# Minibinder variants against AGAP013228-PA

A methionine, set in a loop between a lysine and a pair of glycines, marks the site addressed on AGAP013228-PA, a protein from the gambiae species complex. The starting design was a 63-residue minibinder. All structures and binding outcomes here were computed, not measured.

Target sequence: MSIATYEEVLDLPNHPEKLLIDVRNPDELADTGKIPTSINIPLPQLEEGLKLDDEAFKAKFGRDKPSTSTEVIFHCKMGGRAQKATDLASSLGFTNARNYKGSWTEWAEKQGK

Starting binder: PYYYEHMSYWERQLLYMYYWWQANGGRVRPPGVRSPADLEDMEIAARLLLQEIEREERRRRQQ

Here is the predicted structure of the unmutated complex.
């Protein structure tokens, strides 16, 4: 299972072809903020979200639906929910799903938050 | 690399929270775990870390 690093996530604004998905609940993002470029799809909604057609996905989340070959990186608070998200996406055919294991906890620390 | 010697601060805190929670029979949330979602996140992350540590320890014993 592929692990994404802080440095890779920091570089995502230079890689519009990749997608970062925050699987935390919306109130967590309201409390802490978000990692730049991420979209929020709470883990309980992820399977339904990834099964939406292209138009519905873009309407709901504001980004083009990723192809099954897109590098999709998941994060949460501590890496656990993101691992479930990575495994789920892989089971749905996303062959380049990755876990930013450090997640918000590492991001906040390294960003001085 | 030998995992215990290179554990990050966050990995140590994660295991501390997990073992604390286990020692209390799962009845009291650890410090820093404020919700059921936090608890799920912690438990999965800790189990994955422990599996990674166990794999590395097995590899070393086979050498």
């Amino acid at each position: 299972m592929s692990i994404a690093t802080y440095e890779e996530v920091l570089d995502l604004p230079n890689h519009p072809e990749k997608l970062l998905i925050d699987v935390r609940n919306p109130d967590e993002l309201a409390d802490t903020g978000k990692i730049p470029t991420s979209i929020n799809i709470p883990l309980p909604q992820l399977e339904e979200g990834l099964k939406l057609d292209d138009e519905a996905f873009k309407a709901k989340f504001g980004r083009d639906k990723p192809s099954t070959s897109t590098e999709v990186i998941f994060h949460c608070k501590m890496g656990g929910r993101a691992q479930k998200a990575t495994d789920l996406a892989s089971s749905l055919g996303f062959t380049n799903a990755r876990n930013y294991k450090g997640s918000w906890t590492e991001w906040a620390e390294k960003q001085g938050k | 690399p030998y995992y215990y010697e290179h554990m990050s601060y966050w990995e140590r805190q994660l295991l501390y929270m997990y073992y604390w929670w286990q020692a209390n029979g799962g009845r009291v949330r650890p410090p820093g775990v404020r919700s059921p979602a936090d608890l799920e996140d912690m438990e999965i992350a800790a189990r994955l870390l422990l599996q990674e540590i166990e794999r590395e320890e097995r590899r070393r014993r086979q050498q």

The binder's third helix lay against the target's loop from Cys76 to Gly79 and the helix beginning at Gly80. Its second helix reached the target's Lys101, Thr105 and Glu109. Every mutation was in the binder, and each variant was built on the best design so far.

## 1. p.Leu48Arg

Leu48, in the third helix, rested against the target's Gln83. For the binder in complex with the target, p.Leu48Arg was predicted to be roughly affinity-neutral, and it was not kept. Arginine also lay against Gln83, its hydrocarbon stem probably standing in for leucine.

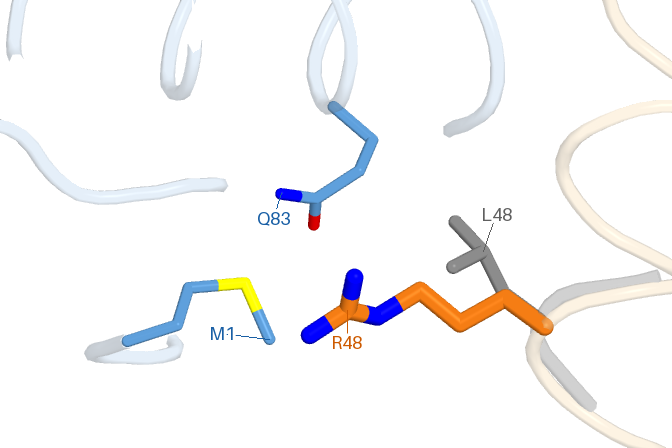
The p.Leu48Arg mutation near target Met1 and Gln83, with the old side chain gray, the new one orange and target residues blue. The close-ups each come from a single predicted structure, whose polar contacts are dashed; only those that persist from model to model count as bonds in the text.

## 2. p.Glu52Ala

Glu52, further along that helix, had no lasting target contact. Per the model, p.Glu52Ala probably left recognition of the target intact, and Glu52 stayed. Alanine made no steady contact either. Binder Glu11 lost its salt bridge to target Lys101, suggesting that this pair contributed little.

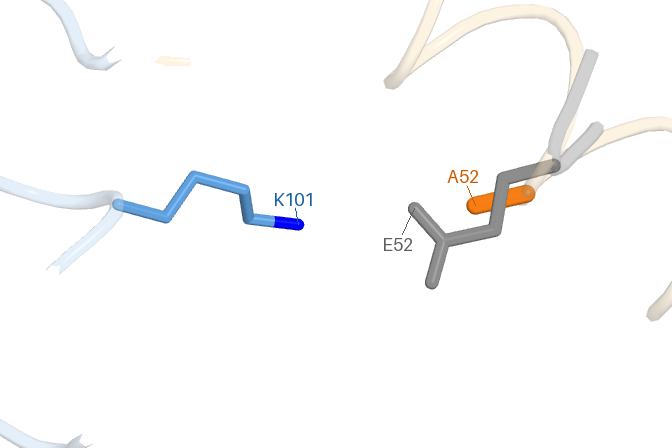
The p.Glu52Ala mutation with target Lys101.

## 3. p.Ala37Gly/p.Leu48Gln

Ala37, in the third helix, grazed the target's Asn25, Glu28 and Arg81, while Leu48 met its Gln83. Versus the best design so far, this variant was predicted to bind far worse and was dropped. No reliable complex emerged. Glycine may have loosened the helix, or glutamine may have packed poorly.

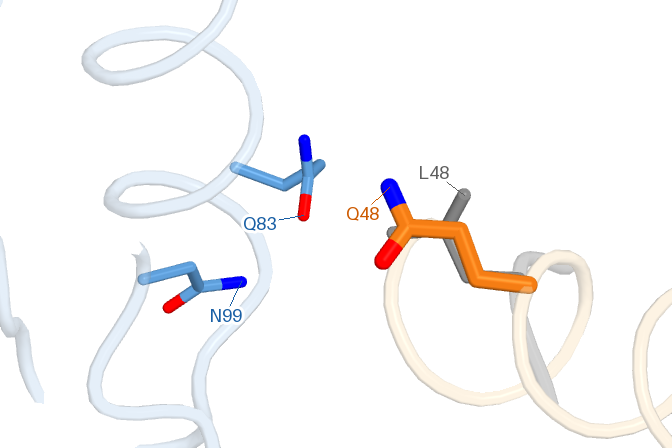
The p.Leu48Gln mutation with target Gln83 and Asn99.

## 4. p.Ala37Leu/p.Asp41Glu/p.Ile44Gln

Ala37 skimmed the target, and Ile44 lay over its Gly80 and Lys84. Between them, Asp41 hydrogen-bonded to the target backbone from Lys77 to Gly80 and formed a salt bridge with Arg81. Engineered into the best design so far, these mutations greatly loosened predicted binding and were discarded. The pose was uncertain. Glutamate's extra carbon could have displaced the carboxylate from the loop, though either accompanying mutation might have been responsible.

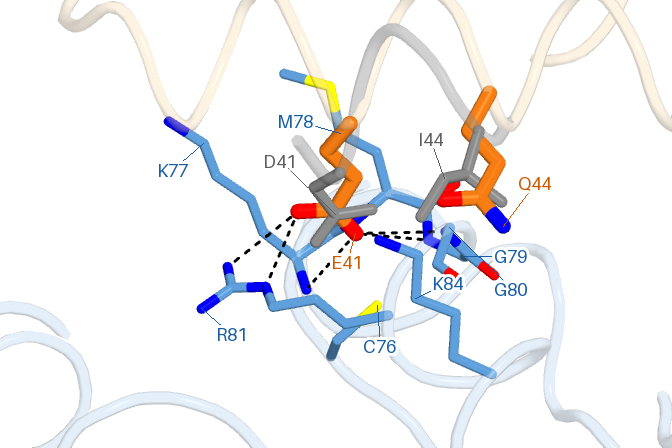
The p.Asp41Glu/p.Ile44Gln mutations with target Cys76 through Arg81 and Lys84.

## 5. p.Trp10Phe/p.Ala37Lys/p.Met42Phe

Trp10, in the second helix, leaned on the target's Thr105 and Glu109. Ala37 sat near target Arg81, and Met42 against target Met78. What this variant produced was much weaker predicted binding, so it was set aside. With no dependable pose, the cause stayed open: lysine may have repelled Arg81, or either phenylalanine may have fitted badly.

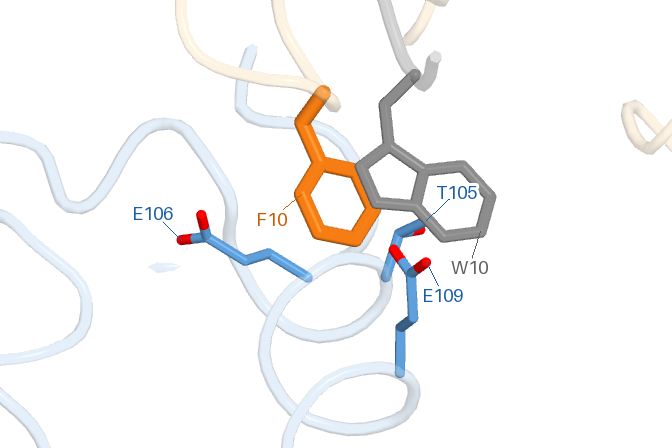
The p.Trp10Phe mutation with target Thr105, Glu106 and Glu109.

## 6. p.Glu5Tyr

Glu5, in the first helix, made no persistent contact with the target. In the modelled complex, p.Glu5Tyr was an affinity-enhancing change, and it became the best design so far. Tyrosine made no steady contact either, but binder Trp10 now touched target Met78. The effect was presumably indirect, and the contacts did not establish its cause.

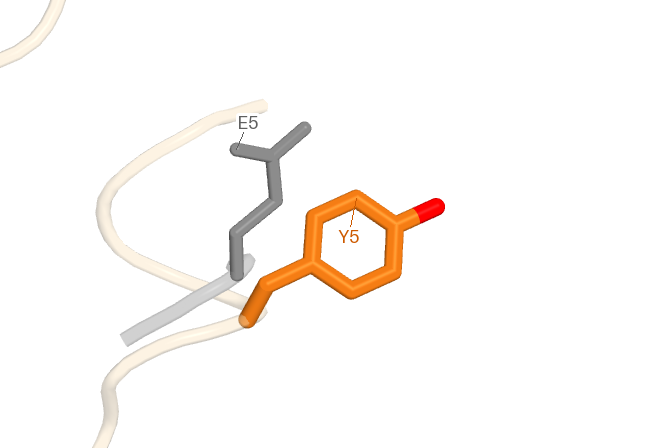
The p.Glu5Tyr mutation, with no target residue close enough to draw.

## 7. p.Leu48Glu

Leu48 still lay against the target's Gln83. Per the model, p.Leu48Glu probably impaired recognition severely, and leucine was retained. The binder could not be placed with confidence. Since arginine had been tolerated, charge as such seemed an unlikely cause; a shorter, negatively charged side chain may have packed poorly and been costly to strip of water.

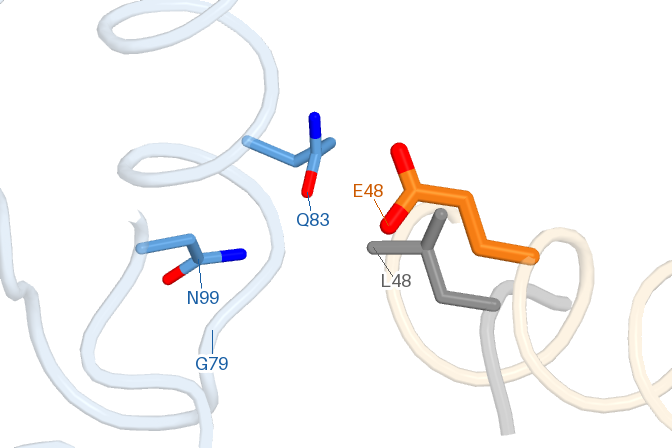
The p.Leu48Glu mutation with target Gly79, Gln83 and Asn99.

## 8. p.Met17Val/p.Asp41Phe/p.Leu48Thr

Met17, in the second helix, brushed the target's Met78, Asp41 gripped the loop backbone, and Leu48 met target Gln83. Versus the best design so far, this variant was expected to bind much worse and was rejected. No convincing arrangement was found. Phenylalanine cannot replace aspartate's hydrogen bonds, a plausible cause, though valine and threonine also branch close to the backbone and suit helices less well.

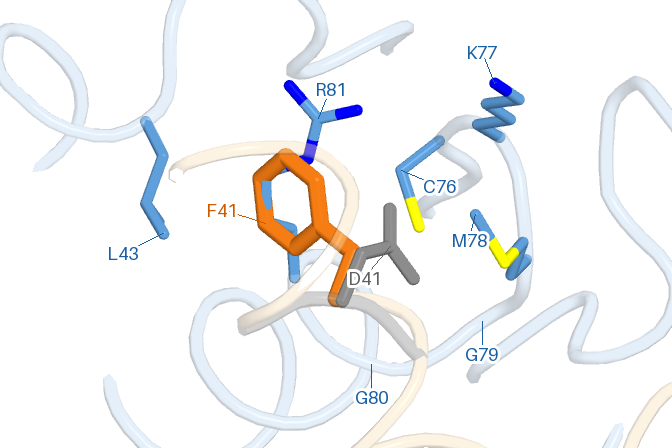
The p.Asp41Phe mutation, laid onto the earlier design's pose, with target Leu43 and Cys76 through Arg81.

## 9. p.Ala37Ile/p.Ala45Leu/p.Leu48Lys

Along the third helix, Ala37 lightly touched the target's Asn25 and Arg81, Ala45 sat against its Met78, and Leu48 against its Gln83. Introduced together, these mutations sharply loosened computed binding and were not kept. The complex was poorly defined. Enlarging either alanine may have held the helix off the target, and lysine's share was unknown.

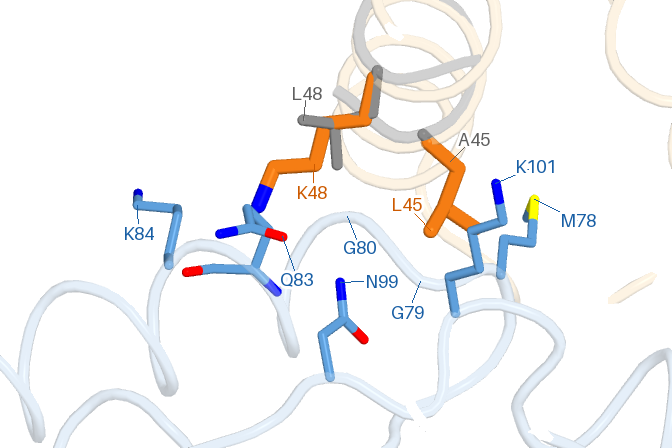
The p.Ala45Leu/p.Leu48Lys mutations, laid onto the earlier design's pose, with target Met78, Gly79, Gly80, Gln83, Lys84, Asn99 and Lys101.

## 10. p.Tyr3Met/p.Ala45His

Tyr3, in the first helix, only just reached the target's Lys101, and Ala45 nestled against its Met78. What the pair of mutations produced was far weaker modelled binding, and both were dropped. No trustworthy pose remained. Histidine, like leucine before it, may have crowded the loop, but neither was tested alone.

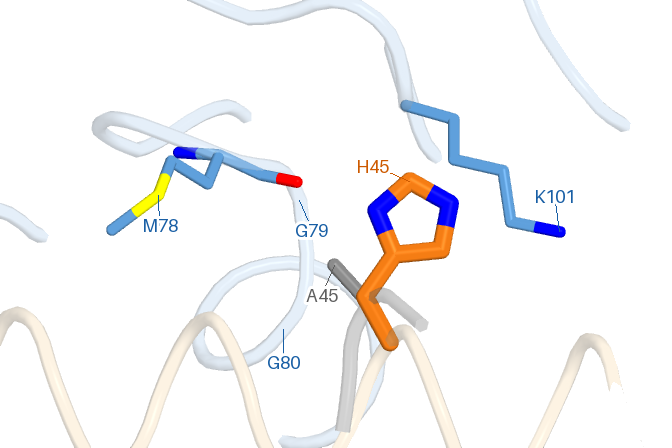
The p.Ala45His mutation with target Met78, Gly79, Gly80 and Lys101.

## 11. p.Asp38Asn

Asp38, in the third helix, packed against the target's Lys77 and Met78 and formed salt bridges with Lys77 and Arg81, but lay near the like-charged Glu28. For the complex, p.Asp38Asn was predicted to be an affinity-reducing change, so aspartate stayed. Asparagine hydrogen-bonded to Glu28 and Lys77, and binder Asp41 gained a bond to the Arg81 backbone. In this background, those gains apparently did not repay the lost packing and charge pairing.

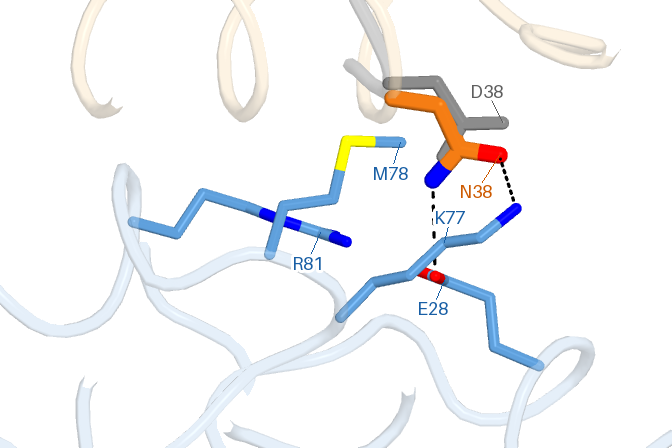
The p.Asp38Asn mutation with target Glu28, Lys77, Met78 and Arg81.

## 12. p.Val33Ala/p.Asp41Gln/p.Ile44Val

Val33, in a binder loop, grazed the target's Met78. Asp41 held the target loop, and Ile44 covered target Gly80 and Lys84. Per the model, this variant probably impaired recognition greatly, and it was abandoned. Its placement was unreliable. Glutamine, longer and uncharged, could not form the salt bridge with target Arg81, and the other mutations may have thinned the packing.

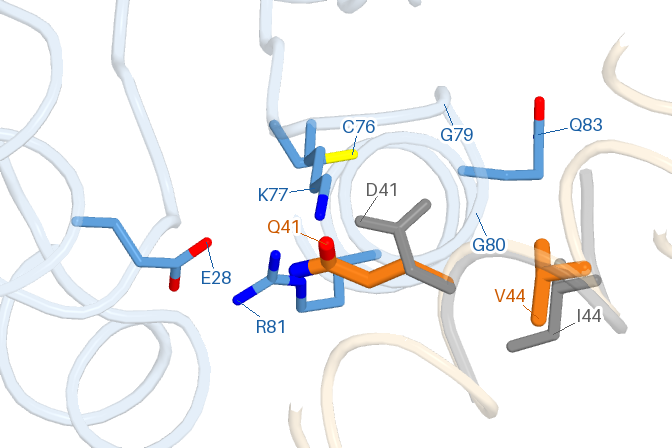
The p.Asp41Gln/p.Ile44Val mutations, laid onto the earlier design's pose, with target Glu28, Cys76, Lys77, Gly79, Gly80, Arg81 and Gln83.

## 13. p.Met42Trp/p.Leu48Tyr

Met42 and Leu48 lay against the target's Met78 and Gln83, respectively. Versus the best design so far, this variant was predicted to bind far worse and went no further. The model settled on no credible complex. Either rigid aromatic ring may have been too bulky where an aliphatic chain had fitted.

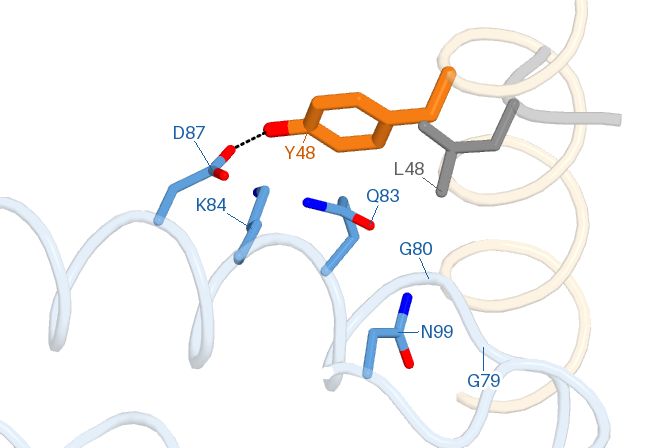
The p.Leu48Tyr mutation with target Gly79, Gly80, Gln83, Lys84, Asp87 and Asn99.

## 14. p.Asp38Trp/p.Asp41Ile

Both aspartates paired with the target's Arg81; Asp38 also engaged its Lys77, and Asp41 its loop backbone. Engineered into the best design so far, these mutations greatly loosened predicted binding and were discarded. No pose was dependable. Isoleucine would have left the loop's backbone amides without a partner, a likely cost, though tryptophan's bulk could also have mattered.

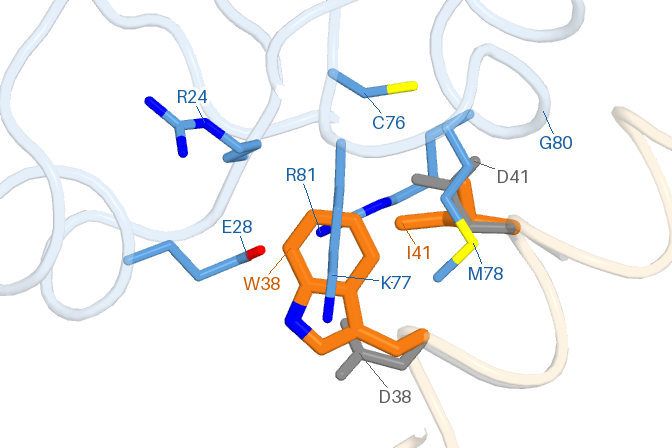
The p.Asp38Trp/p.Asp41Ile mutations, laid onto the earlier design's pose, with target Arg24, Glu28, Cys76, Lys77, Met78, Gly80 and Arg81.

## 15. p.Tyr9Glu

Tyr9, at the start of the second helix, made glancing contact with the target's Glu109. What p.Tyr9Glu produced was tighter predicted binding, and it was carried forward. Glutamate's contact was equally faint, but binder Trp10 left target Met78 and settled against Gly102 and Glu106. That reseating may explain the gain, since an acid beside Glu109 offered no obvious attraction.

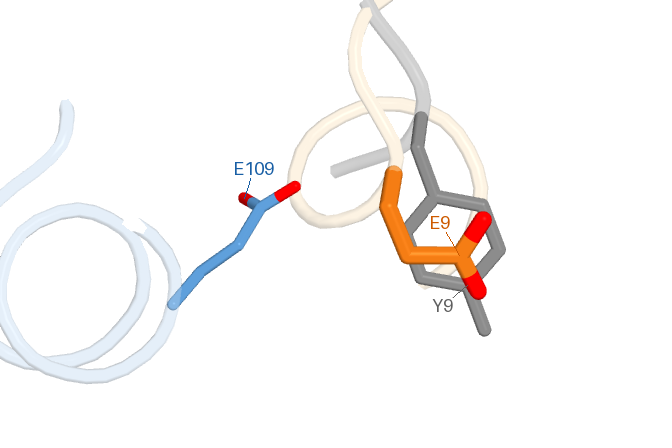
The p.Tyr9Glu mutation with target Glu109.

## 16. p.Ser8Pro/p.Glu9Asn

Ser8, in the loop before the second helix, had no steady contact, and Glu9 skimmed the target's Glu109. For the modelled complex, this variant was an affinity-enhancing change and became the best design so far. Asn9 packed against and hydrogen-bonded to Glu109, and binder Glu11 gained a salt bridge with target Lys101. Proline made no lasting contact but may have stiffened the loop, so neither mutation could be credited alone.

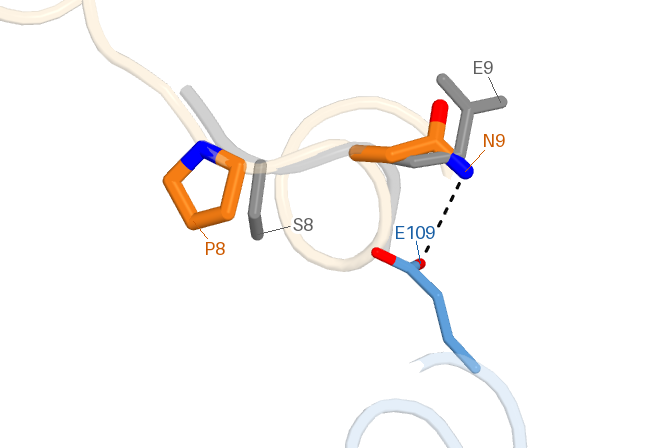
The p.Ser8Pro/p.Glu9Asn mutations with target Glu109.

## 17. p.Trp10Tyr/p.Arg29Met

Trp10 now lay against the target's Lys101, Gly102, Thr105 and Glu106, hydrogen-bonding to Glu106 and, through its backbone, to Glu109. Arg29, in a binder loop, had no stable contact. Per the model, this variant probably left recognition about intact, and it was not adopted. Tyr10 packed against Gly102, Thr105 and Glu106 without those hydrogen bonds, while Met29 remained unengaged. A smaller aromatic ring seemed sufficient.

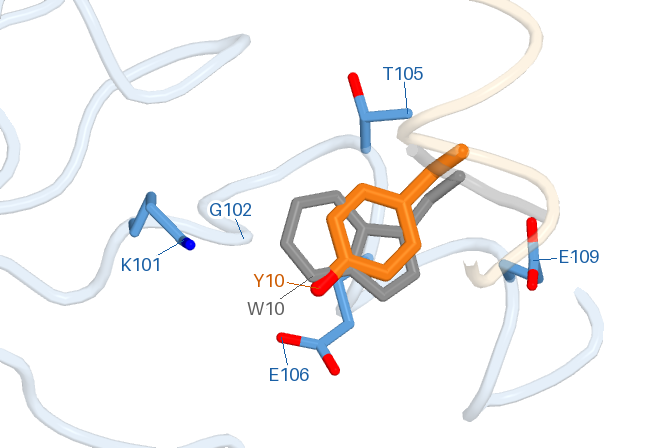
The p.Trp10Tyr mutation with target Lys101, Gly102, Thr105, Glu106 and Glu109.

## 18. p.Trp10Tyr/p.Glu11Gln/p.Asp38Leu

Trp10 occupied the same patch, and Glu11 paired with the target's Lys101. Asp38 bridged to target Lys77 and Arg81, close to Glu28. Versus the best design so far, this variant was predicted to bind better, and all three mutations were kept.

Tyr10 packed against target Thr105, Glu106 and Glu109, preserving the hydrogen bonds to both glutamates. Gln11 had no steady contact, and Leu38 lay along Lys77. Binder Glu40 and Leu48 gained packing against target Lys84 and Lys101, respectively. Binder Asn9 lost a hydrogen bond to Glu109, Gly32 lost one to Lys77, and Asp41 no longer touched Cys76.

Leucine, like asparagine, removed the repulsion from Glu28, but may have better suited the hydrocarbon stem of Lys77. Its contribution was not isolated.

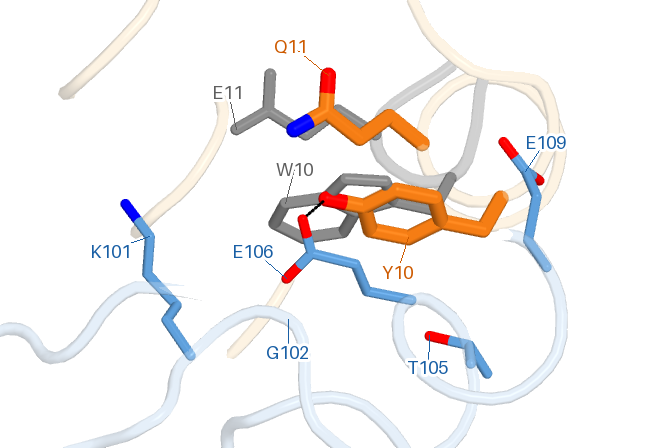
The p.Trp10Tyr/p.Glu11Gln mutations with target Lys101, Gly102, Thr105, Glu106 and Glu109.

## 19. p.Ile44Gln

Ile44 covered the target's Gly80 and Lys84. Engineered into the best design so far, p.Ile44Gln loosened predicted binding, and isoleucine was retained. Glutamine touched only Gly80, and binder Leu48 lost contact with target Lys101. A polar amide was probably a poorer cover for the nonpolar stem of Lys84.

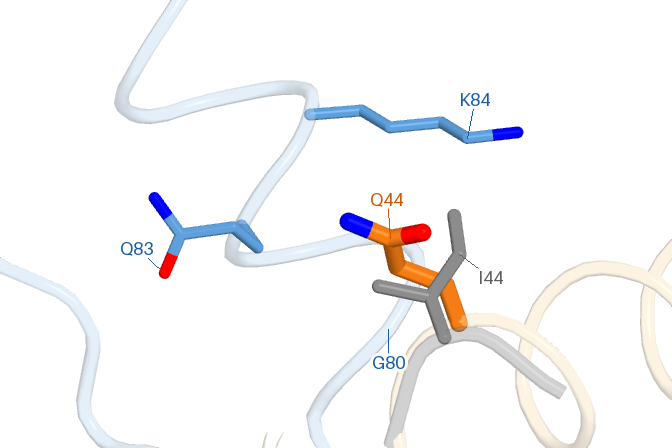
The p.Ile44Gln mutation with target Gly80, Gln83 and Lys84.

## The resulting design

Variant 18 was the overall best, with a confidently modelled interface and far better predicted binding than the start. It carried p.Glu5Tyr/p.Ser8Pro/p.Tyr9Asn/p.Trp10Tyr/p.Glu11Gln/p.Asp38Leu.

Final binder: PYYYYHMPNYQRQLLYMYYWWQANGGRVRPPGVRSPALLEDMEIAARLLLQEIEREERRRRQQ

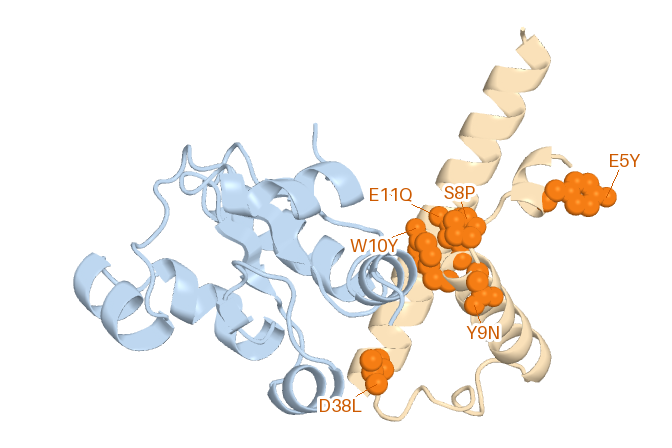
The whole final complex, with the target pale blue, the binder pale orange and side chains that differ from the start as orange spheres.

## What this target wants

The predictions favored aspartate at binder position 41, hydrogen-bonded to the target backbone from Met78 to Gly80 and paired with Arg81. Every variant replacing it fared far worse, though all carried other mutations.

Around it, they favored nonpolar side chains: Leu38 along target Lys77, Met42 against Met78, a small Ala45 against Met78 and Gly79, Ile44 over Gly80 and Lys84, and Leu48 against Gln83 and Lys101, with arginine tolerated at 48. Binder Glu40 and Glu52 paired with target Lys84 and Lys101 in the final model, although Glu52 had earlier been dispensable.

On the second helix, they favored tyrosine or tryptophan at 10 against target Thr105 and Glu106, with Asn9 beside Glu109. The salt bridge from position 11 appeared optional.

The predictions argued most directly against glutamate at 48, glutamine at 44 and asparagine at 38. Less certainly, because these came only in combinations, they disfavored replacing Ala37, enlarging Ala45 or placing an aromatic ring at 42.